# Variants of a minibinder against a PARP catalytic domain-containing protein

The target was a PARP catalytic domain-containing protein from Gammaproteobacteria.

Target sequence: MKKNYHGSTPGAIDTIHSGNIDWTLGGGELGRGFYTTPDIWVASKASWNCDKEEDVTVVELVVANVDYVRLHQEVFDLHYAQLEREKIKKLQGNGPREYAYYFFDVIQSPIVGKERYNINLQHKWQSDRAQDLLNSNKVTRSIK

Starting binder: MTEEEERVLREANERGRAEVLGILRRRARAEGPEAQREFAEAQARGDVPLLGPLSPEERAEYERIKRRSEAEVDRLVEEMQ

In silico complex, binder last:
């Protein structure tokens, strides 16, 4: 079982909790997608999604290994993730926000936007197949 | 899951990735020597493919590959259960 966490405003978390994730509305340092982390403490520090830390609510998404392995997945090491982030930052217009790795449903990567989080992981869920899994009854969603 | 089961699924995913790389290789050949060199350099670095805008024909091929790869992985997982 893979436990993943997302922190956001209470309203956004209610939407996610009810199985209405829309990966195209999301975004993060590796481009457009729905972002989670296995580290609940990191999810609770998602202050850039909220005006104040006290407004952050966290949802837990429990994904069985058998369901996860059906996805096209990729894993970045730290060095590769840092190079990718630097490439993305140089893109013009909406390029950094729209960046996507078309083949993969989910990317596991170190967090690279702030060095203090380089030991922590994130998952970028970036396809309809990944979204449909996360919204399905196969995934347990719990407000924490 | 066992290590062998994980290896089998990784290999299946790599087969799909290799087919997608075929799209990019053919595009590079059609564009000429500089594009071919750029593709070869990216492969040597181990870069993750970024497909960018695809023609309608390339998009159709990509979608066929994606669906075939998904079906292969689904069958393999069903066999492991």
């Amino acid at each position: 079982m893979k436990k993943n966490y997302h922190g956001s405003t209470p309203g956004a978390i209610d939407t996610i909790h009810s199985g209405n994730i829309d990966w195209t509305l999301g975004g993060g340092e590796l481009g457009r997608g729905f972002y989670t982390t296995p580290d609940i403490w990191v999810a609770s520090k998602a202050s850039w999604n909220c005006d104040k830390e006290e407004d952050v609510t966290v949802v837990e998404l429990v994904v069985a290994n058998v369901d996860y392995v059906r996805l096209h997945q990729e894993v970045f090491d730290l060095h590769y993730a840092q190079l990718e982030r630097e490439k993305i930052k140089k893109l013009q217009g909406n390029g950094p926000r729209e960046y996507a790795y078309y083949f993969f449903d989910v990317i596991q990567s170190p967090i690279v936007g702030k060095e203090r989080y380089n030991i922590n992981l994130q998952h970028k869920w970036q396809s309809d197949r990944a979204q449909d899994l996360l919204n399905s009854n196969k995934v347990t969603r719990s407000i924490k | 899951m066992t290590e062998e089961e994980e290896r089998v699924l990784r290999e299946a995913n790599e087969r799909g990735r290799a087919e997608v790389l075929g799209i990019l290789r053919r595009r590079a050949r059609a564009e000429g020597p500089e594009a071919q060199r750029e593709f070869a350099e990216a492969q040597a670095r181990g870069d993750v493919p970024l497909l960018g805008p695809l023609s309608p024909e390339e998009r159709a091929e990509y979608e066929r590959i994606k669906r075939r790869s998904e079906a292969e992985v689904d069958r393999l997982v069903e066999e492991m259960q």

Every structure and effect described here came from computational prediction, not from measurement.

1. The first candidate made two edits in helix 3 of the binder, E70Q and V73A. E70 had rested against target R129, close to the like charge of target D105, and V73 had leaned on target R70. The pair was expected to be a weaker binder than the starting design, which remained the baseline. No reliable pose emerged, so the loss of an acid beside R129 and the smaller nonpolar surface against R70 were only possible causes.

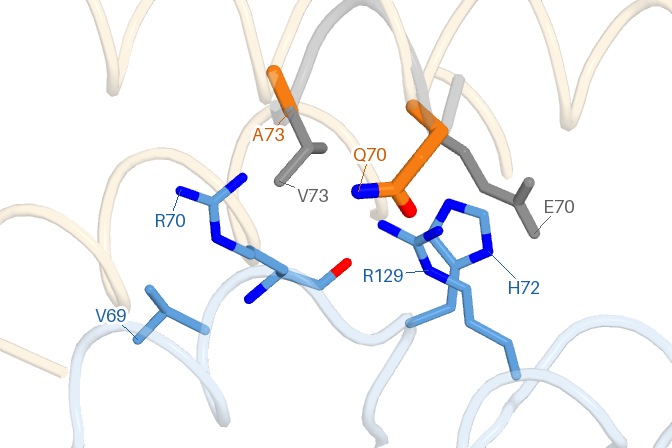
E70Q and V73A laid onto the earlier pose, with old side chains in gray, new ones in orange, and target V69, R70, H72 and R129 in blue. Only one of the repeated predictions is pictured each time, with dashes for its possible hydrogen bonds; the text follows the consensus of the predictions, so the two can differ.

2. Next came L9F with E70L. In helix 1, L9 had touched target V69, while E70 had sat by target D105 and R129. Weaker binding was expected, and neither edit was kept. The binder could not be placed with confidence. A leucine may have been ill suited to such charged surroundings, but its effect could not be separated from that of the bulkier phenylalanine.

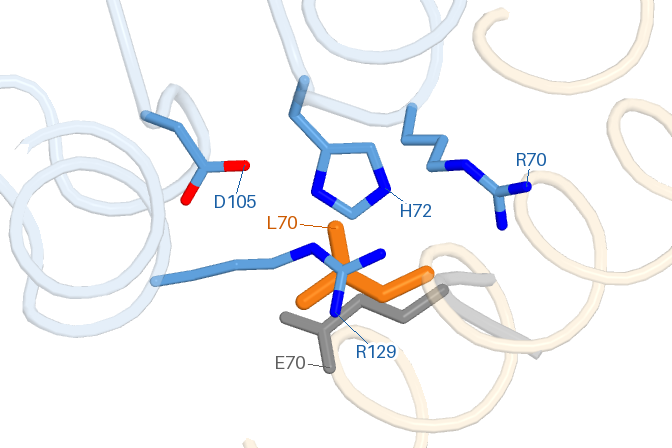
E70L laid onto the earlier pose, near target R70, H72, D105 and R129.

3. This candidate combined V48Y, in the loop between helices 2 and 3, with K66D in helix 3. V48 had nestled among target E74, F76, Y80, Y101 and F104, its backbone hydrogen-bonded to Y80. K66 had touched target F103, hydrogen-bonded to H72 and formed a salt bridge with D105. The result was expected to be a weaker binder and was dropped. Its pose was uncertain; crowding by the tyrosine and repulsion between the new aspartate and D105 were both plausible.

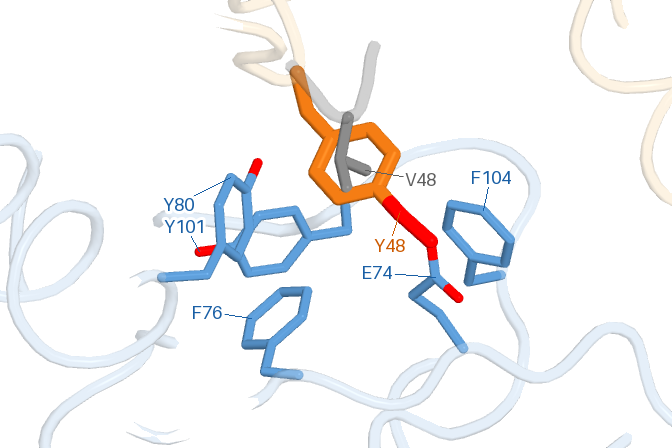
V48Y among target E74, F76, Y80, Y101 and F104.

4. D47K changed a loop residue that had only grazed target Y80, and Q81R changed the C-terminal residue, which had brushed target V66 and R70. This candidate was expected to be a much stronger binder and became the baseline. K47 lay against target Y80 and E74, forming a salt bridge with E74 and a hydrogen bond to the V75 backbone, whereas R81 sat near the like charge of target R70. Binder V48 let go of E74 and Y80, but binder R45 reached Y80, and binder L50 gained target I88 and A100. The charge reversal near E74 seemed the likelier cause, although the edits came together.

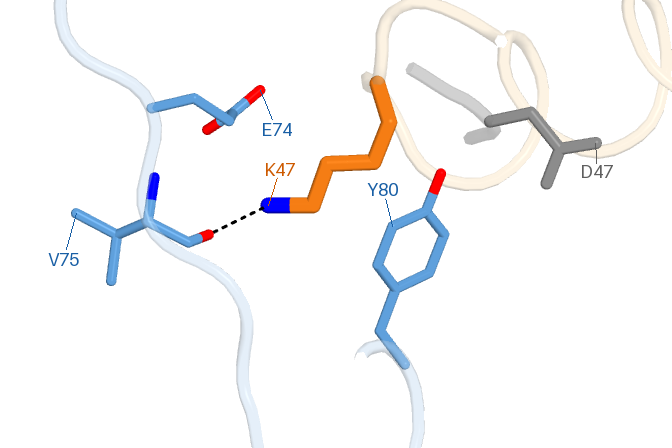
D47K beside target E74, V75 and Y80.

5. Two neighboring loop leucines were edited with L50P and L51V. L50 had contacted target I88, Y99, A100 and Y101; L51 had touched target Y102 and shared a backbone hydrogen bond with A100. The prediction was for a much weaker binder, so the baseline stood. P50 retained only Y99 and Y101, V51 lost the backbone bond, and binder K47 lost its salt bridge. Shorter side chains and a more restricted backbone probably altered the fit of the loop.

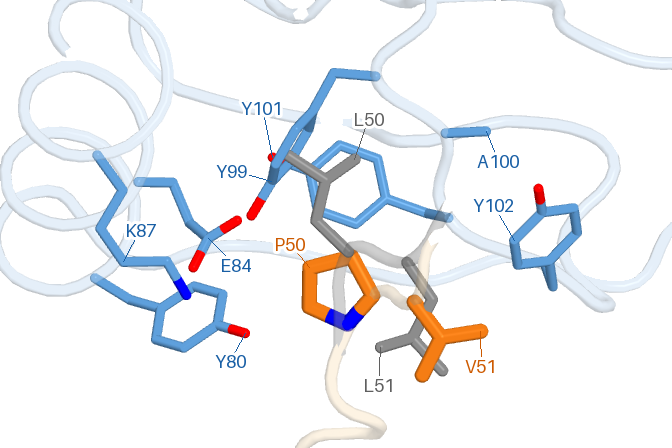
L50P and L51V with target Y80, E84, K87 and Y99 through Y102.

6. L50V alone shortened the side chain that had spanned target I88, Y99, A100 and Y101. It was expected to make a much weaker binder and was not carried forward. Valine held Y99 and Y101 but missed I88 and A100, and the backbone bond from binder L51 to A100 disappeared. Being hydrophobic was apparently not enough here: the site seemed to need the reach of leucine.

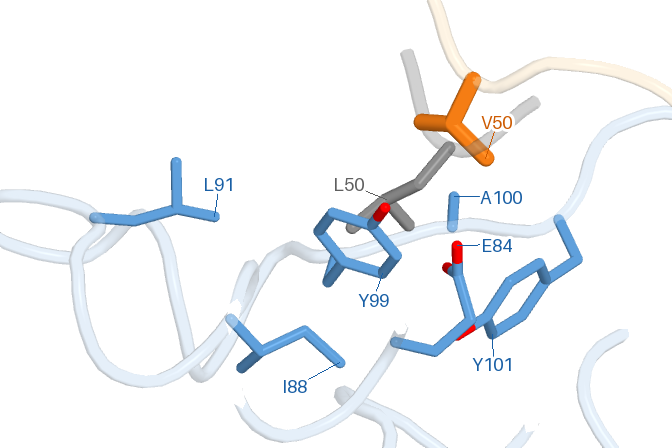
L50V with target E84, I88, L91, Y99, A100 and Y101.

7. P49L replaced a loop proline that had made only glancing contact with target A100 and Y101. A much weaker binder was expected, and the proline stayed. L49 scarcely reached target K87, while binder L50 lost target I88 and Y101 and binder L51 lost its backbone bond. Because proline restricts the backbone, P49 may have mattered by holding its neighbors in position.

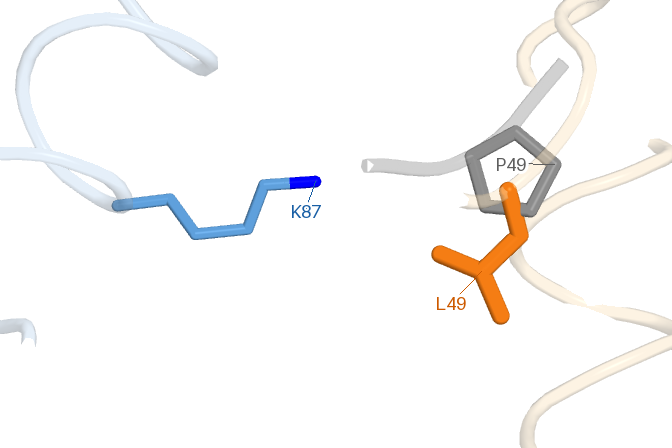
P49L near target K87.

8. In helix 2, E38Y replaced a glutamate that had lain against target K87 in a salt bridge. This candidate was expected to bind much more weakly and was set aside. The tyrosine still touched K87 and hydrogen-bonded to target E84, but the charge pair was gone. So were the backbone hydrogen bonds from binder L51 and G52 to target A100 and Y102, suggesting that the salt bridge had helped to seat the loop.

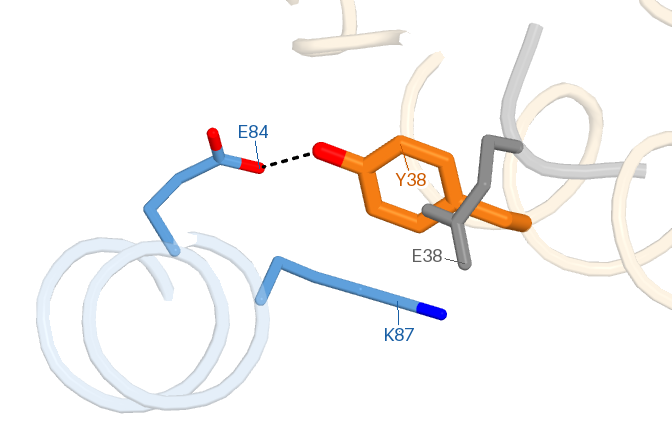
E38Y beside target E84 and K87.

9. R45N in helix 2 was paired with K47I. Both original residues had touched target Y80, and K47 had also bonded to target E74 and the V75 backbone. The candidate was expected to be a much weaker binder, leaving the baseline unchanged. N45 kept Y80, and I47 lay on target F76 and Y80, while binder L50 and L51 each lost contacts. Isoleucine could make neither of the lysine's polar bonds, which probably contributed, though R45N may have shared the blame.

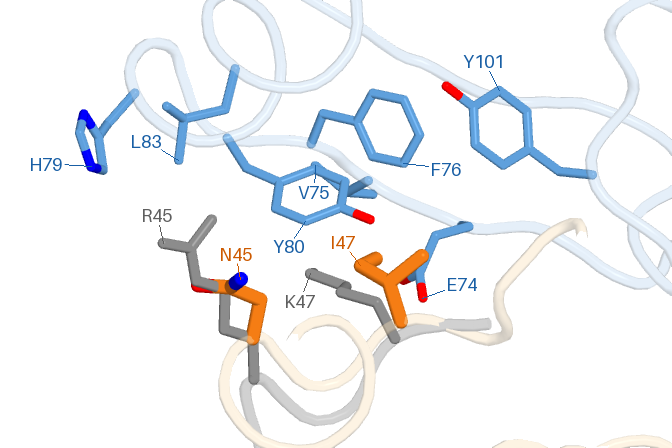
K47I and R45N with target E74, V75, F76, H79 and Y80.

10. E70D removed one methylene from the helix 3 acid that had sat against target R129 and near target D105. It was expected to give a stronger binder and joined the baseline. Though still close to D105, D70 formed a salt bridge with R129 and a hydrogen bond to target H72, while binder K66 gave up its own hydrogen bond to H72. The shorter side chain seemed to place the same charge more favorably.

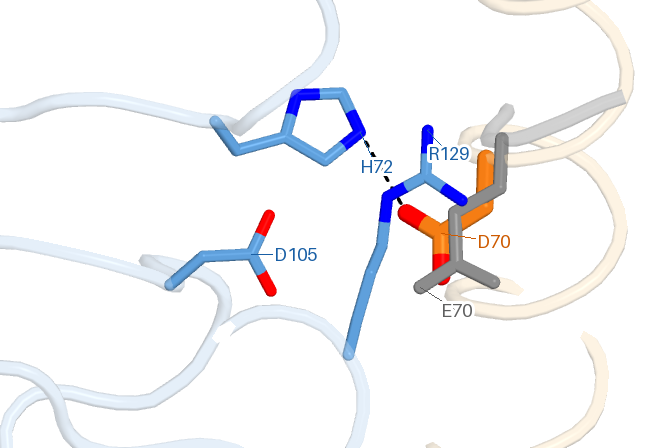
E70D with target H72, D105 and R129.

11. L50A was combined with E78L in helix 3. L50 had reached across target I88, Y99, A100 and Y101, and E78 had formed a salt bridge with target R70. The expectation was a weaker binder, and both edits were discarded. A50 touched only Y99 and Y101, and L78 found no consistent partner. Each edit removed an interaction, so either could have contributed.

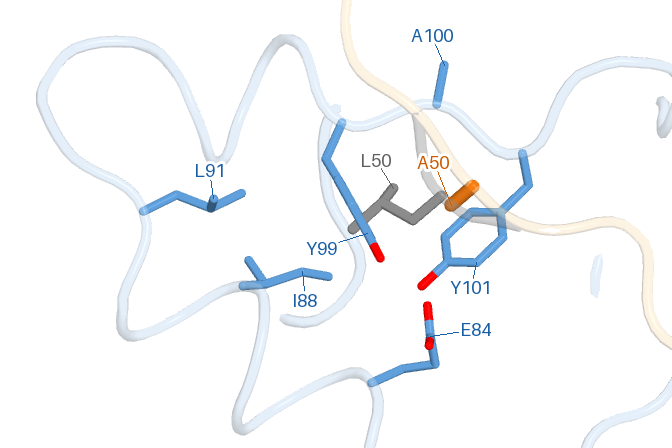
L50A with target E84, I88, L91, Y99, A100 and Y101.

12. R45A and L51P altered, respectively, a residue resting on target Y80 and one whose backbone had paired with that of target A100. Together they were expected to make a much weaker binder and were not kept. A45 had no lasting contact, and P51 only skimmed target Y99 and Y102. Binder K47 also lost target E74, and binder L50 lost target I88. Proline has no amide hydrogen to donate and may have disrupted the backbone pairing, although its effect was not isolated.

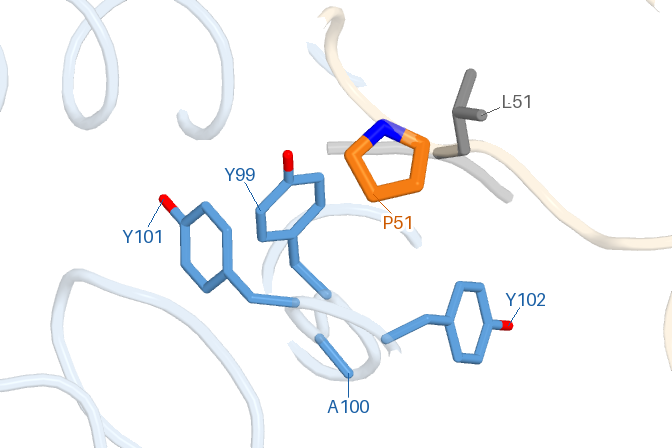
L51P beside target Y99, A100, Y101 and Y102.

13. This candidate carried K47M and R81Q. K47 had engaged target E74, V75 and Y80, and R81 had been near target R70. It was expected to be a much weaker binder, so the baseline held. M47 lay against target E74, F76 and Y80 without the salt bridge or hydrogen bond, and Q81 brushed target V66 and R70. As with isoleucine, nonpolar contact seemed a poor substitute for the lysine's bonds, though a second edit again clouded the comparison.

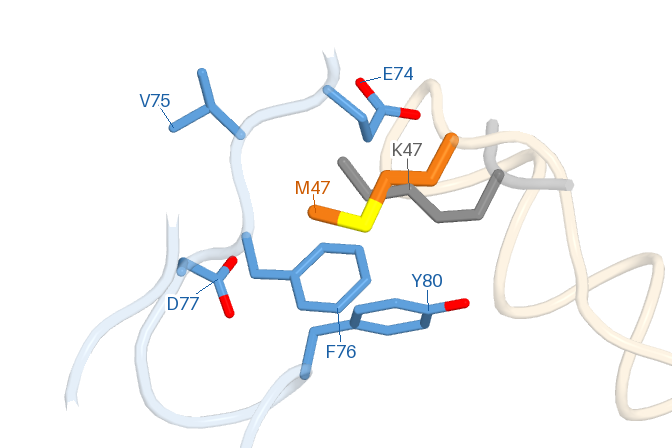
K47M with target E74, V75, F76, D77 and Y80.

14. R45A was next tried with K47R. R45 had leaned on target Y80, as had K47, which also bonded to target E74 and V75. Much weaker binding was predicted, and the pair was dropped. R47 preserved the salt bridge, the hydrogen bond and the Y80 contact, while A45 hardly reached Y80. Binder L54 lost its backbone hydrogen bond to target Y102, but these modest changes did not reveal which edit mattered.

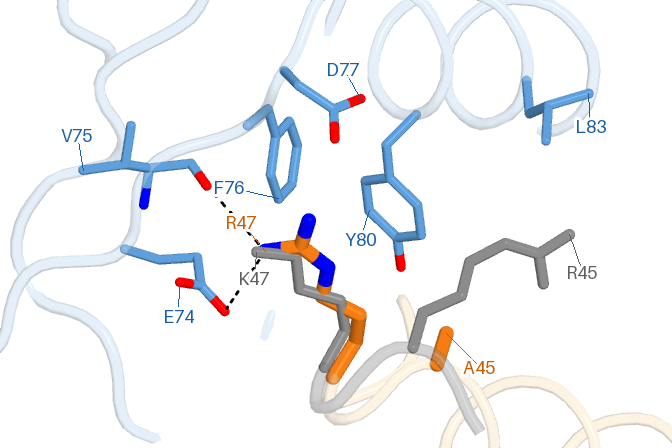
K47R and R45A with target E74, V75, F76, D77, Y80 and L83.

15. K47R by itself exchanged the lysine at target E74, V75 and Y80 for a longer residue of the same charge. This was expected to be a much weaker binder even with R45 in place, and lysine was retained. The arginine kept all three partners and added a salt bridge with target D77, so the contacts did not explain the result. Positive charge alone was evidently insufficient.

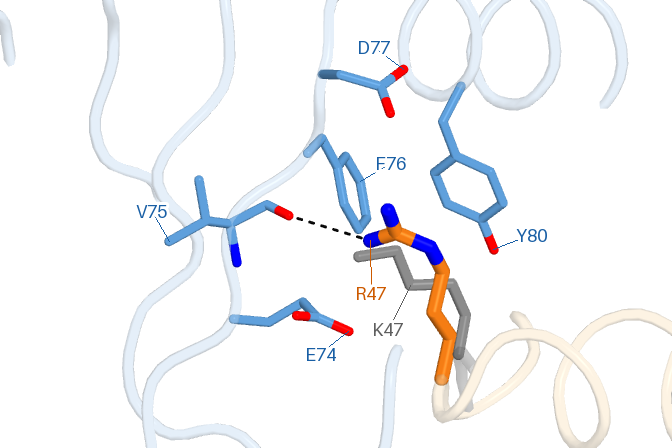
K47R with target E74, V75, F76, D77 and Y80.

16. L50V was paired with R81K. L50 had contacted target I88, Y99, A100 and Y101, and R81 had sat near the positive charge of target R70. The candidate was expected to be a much weaker binder and was passed over. V50 held only Y101, and K81 made no stable contact. The valine was the likely cause, since it had been costly by itself in candidate 6.

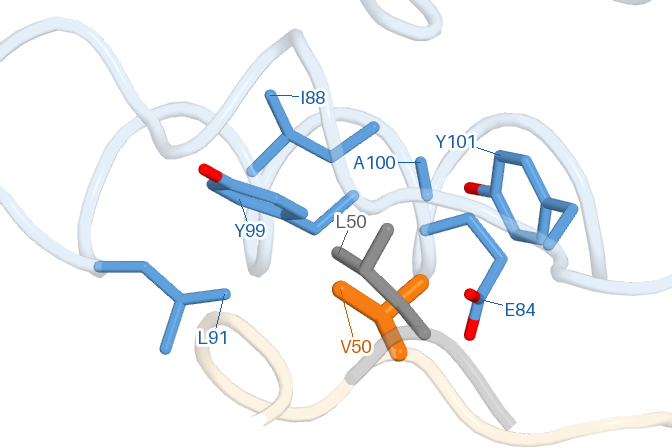
L50V near target E84, I88, L91 and Y99 through Y101.

17. N13K in helix 1 was combined with R81Q. N13 had hydrogen-bonded to target H72 and touched target F103, and R81 had been close to target R70. A stronger binder was expected, and this became the baseline. K13 lay along H72 and hydrogen-bonded to target Q73 and the backbones of target V69 and L71. Q81 settled against target V66, while binder M1 lost its contact with V69. The lysine's reach to backbone carbonyls and the relief of repulsion at R70 could both have helped.

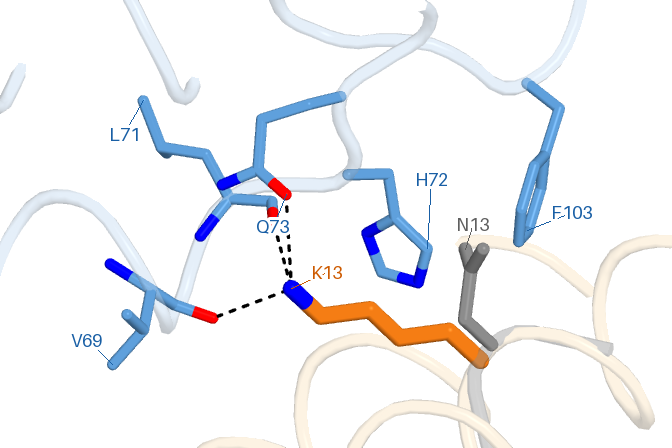
N13K with target V69, L71, H72, Q73 and F103.

18. V73I enlarged the helix 3 valine that had rested on target R70. The candidate was expected to bind about as well as the baseline, which was left as it was. I73 touched the same arginine and gained no other partner, so the extra carbon appeared to be tolerated without adding anything.

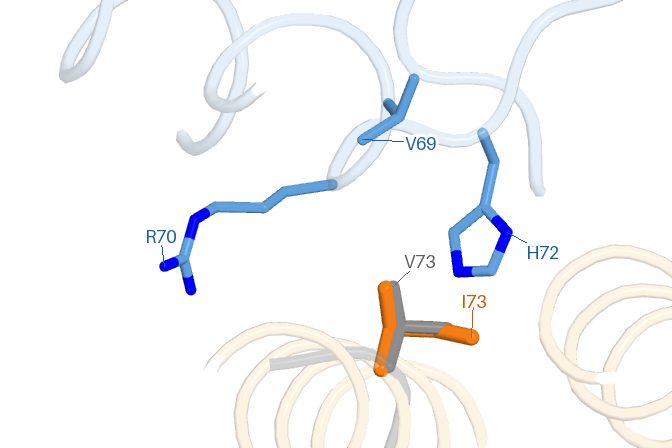
V73I beside target V69, R70 and H72.

The best design overall was candidate 17, which was expected to be a much stronger binder than the start and had a confidently predicted interface. It carried N13K, D47K and E70D, with position 81 back at its original glutamine.

Final binder: MTEEEERVLREAKERGRAEVLGILRRRARAEGPEAQREFAEAQARGKVPLLGPLSPEERAEYERIKRRSDAEVDRLVEEMQ

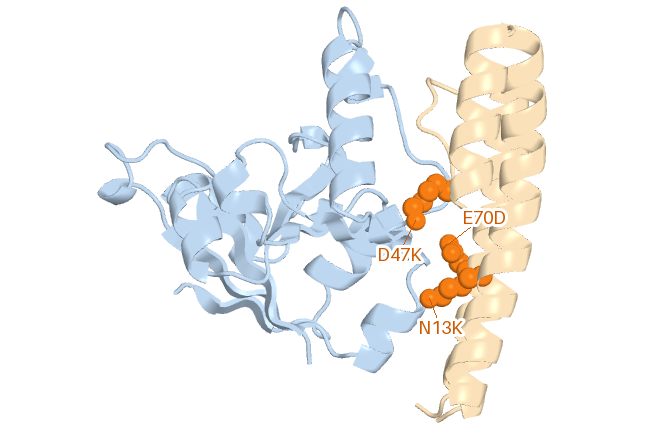
The whole final complex, with the target in pale blue, the binder in pale orange and the side chains that differ from the start as orange spheres.

The predictions favored, above all, a closely fitted loop between binder helices 2 and 3. Position 47 did best as lysine, reaching target E74, the V75 backbone and Y80. Position 50 did best as leucine, long enough to span target I88 and Y99 through Y101. Proline at 49 appeared to hold the loop's shape, with the backbone of binder L51 bonding to target A100 and those of binder G52 and L54 to target Y102. In helix 2, glutamate was preferred to tyrosine at 38, perhaps for the salt bridge it could make with target K87.

Along helices 1 and 3, the predictions favored well-placed polar groups: aspartate at 70 between target H72 and R129, and lysine at 13 against the target backbone, the latter tested only alongside a neutral glutamine at 81. Valine and isoleucine served about equally at 73. In the final model, binder R17, V20, Y62 and K66 also surrounded target F103, and binder D74 paired with target R70 and R129, though none of these binder positions was edited alone.

The predictions argued against shortening L50, replacing P49 with leucine, or treating arginine as equivalent to lysine at 47. Nonpolar residues at 47, uncharged ones at 70, and valine or proline at 51 also fared poorly, as did V48Y with K66D, although that evidence came only from paired edits.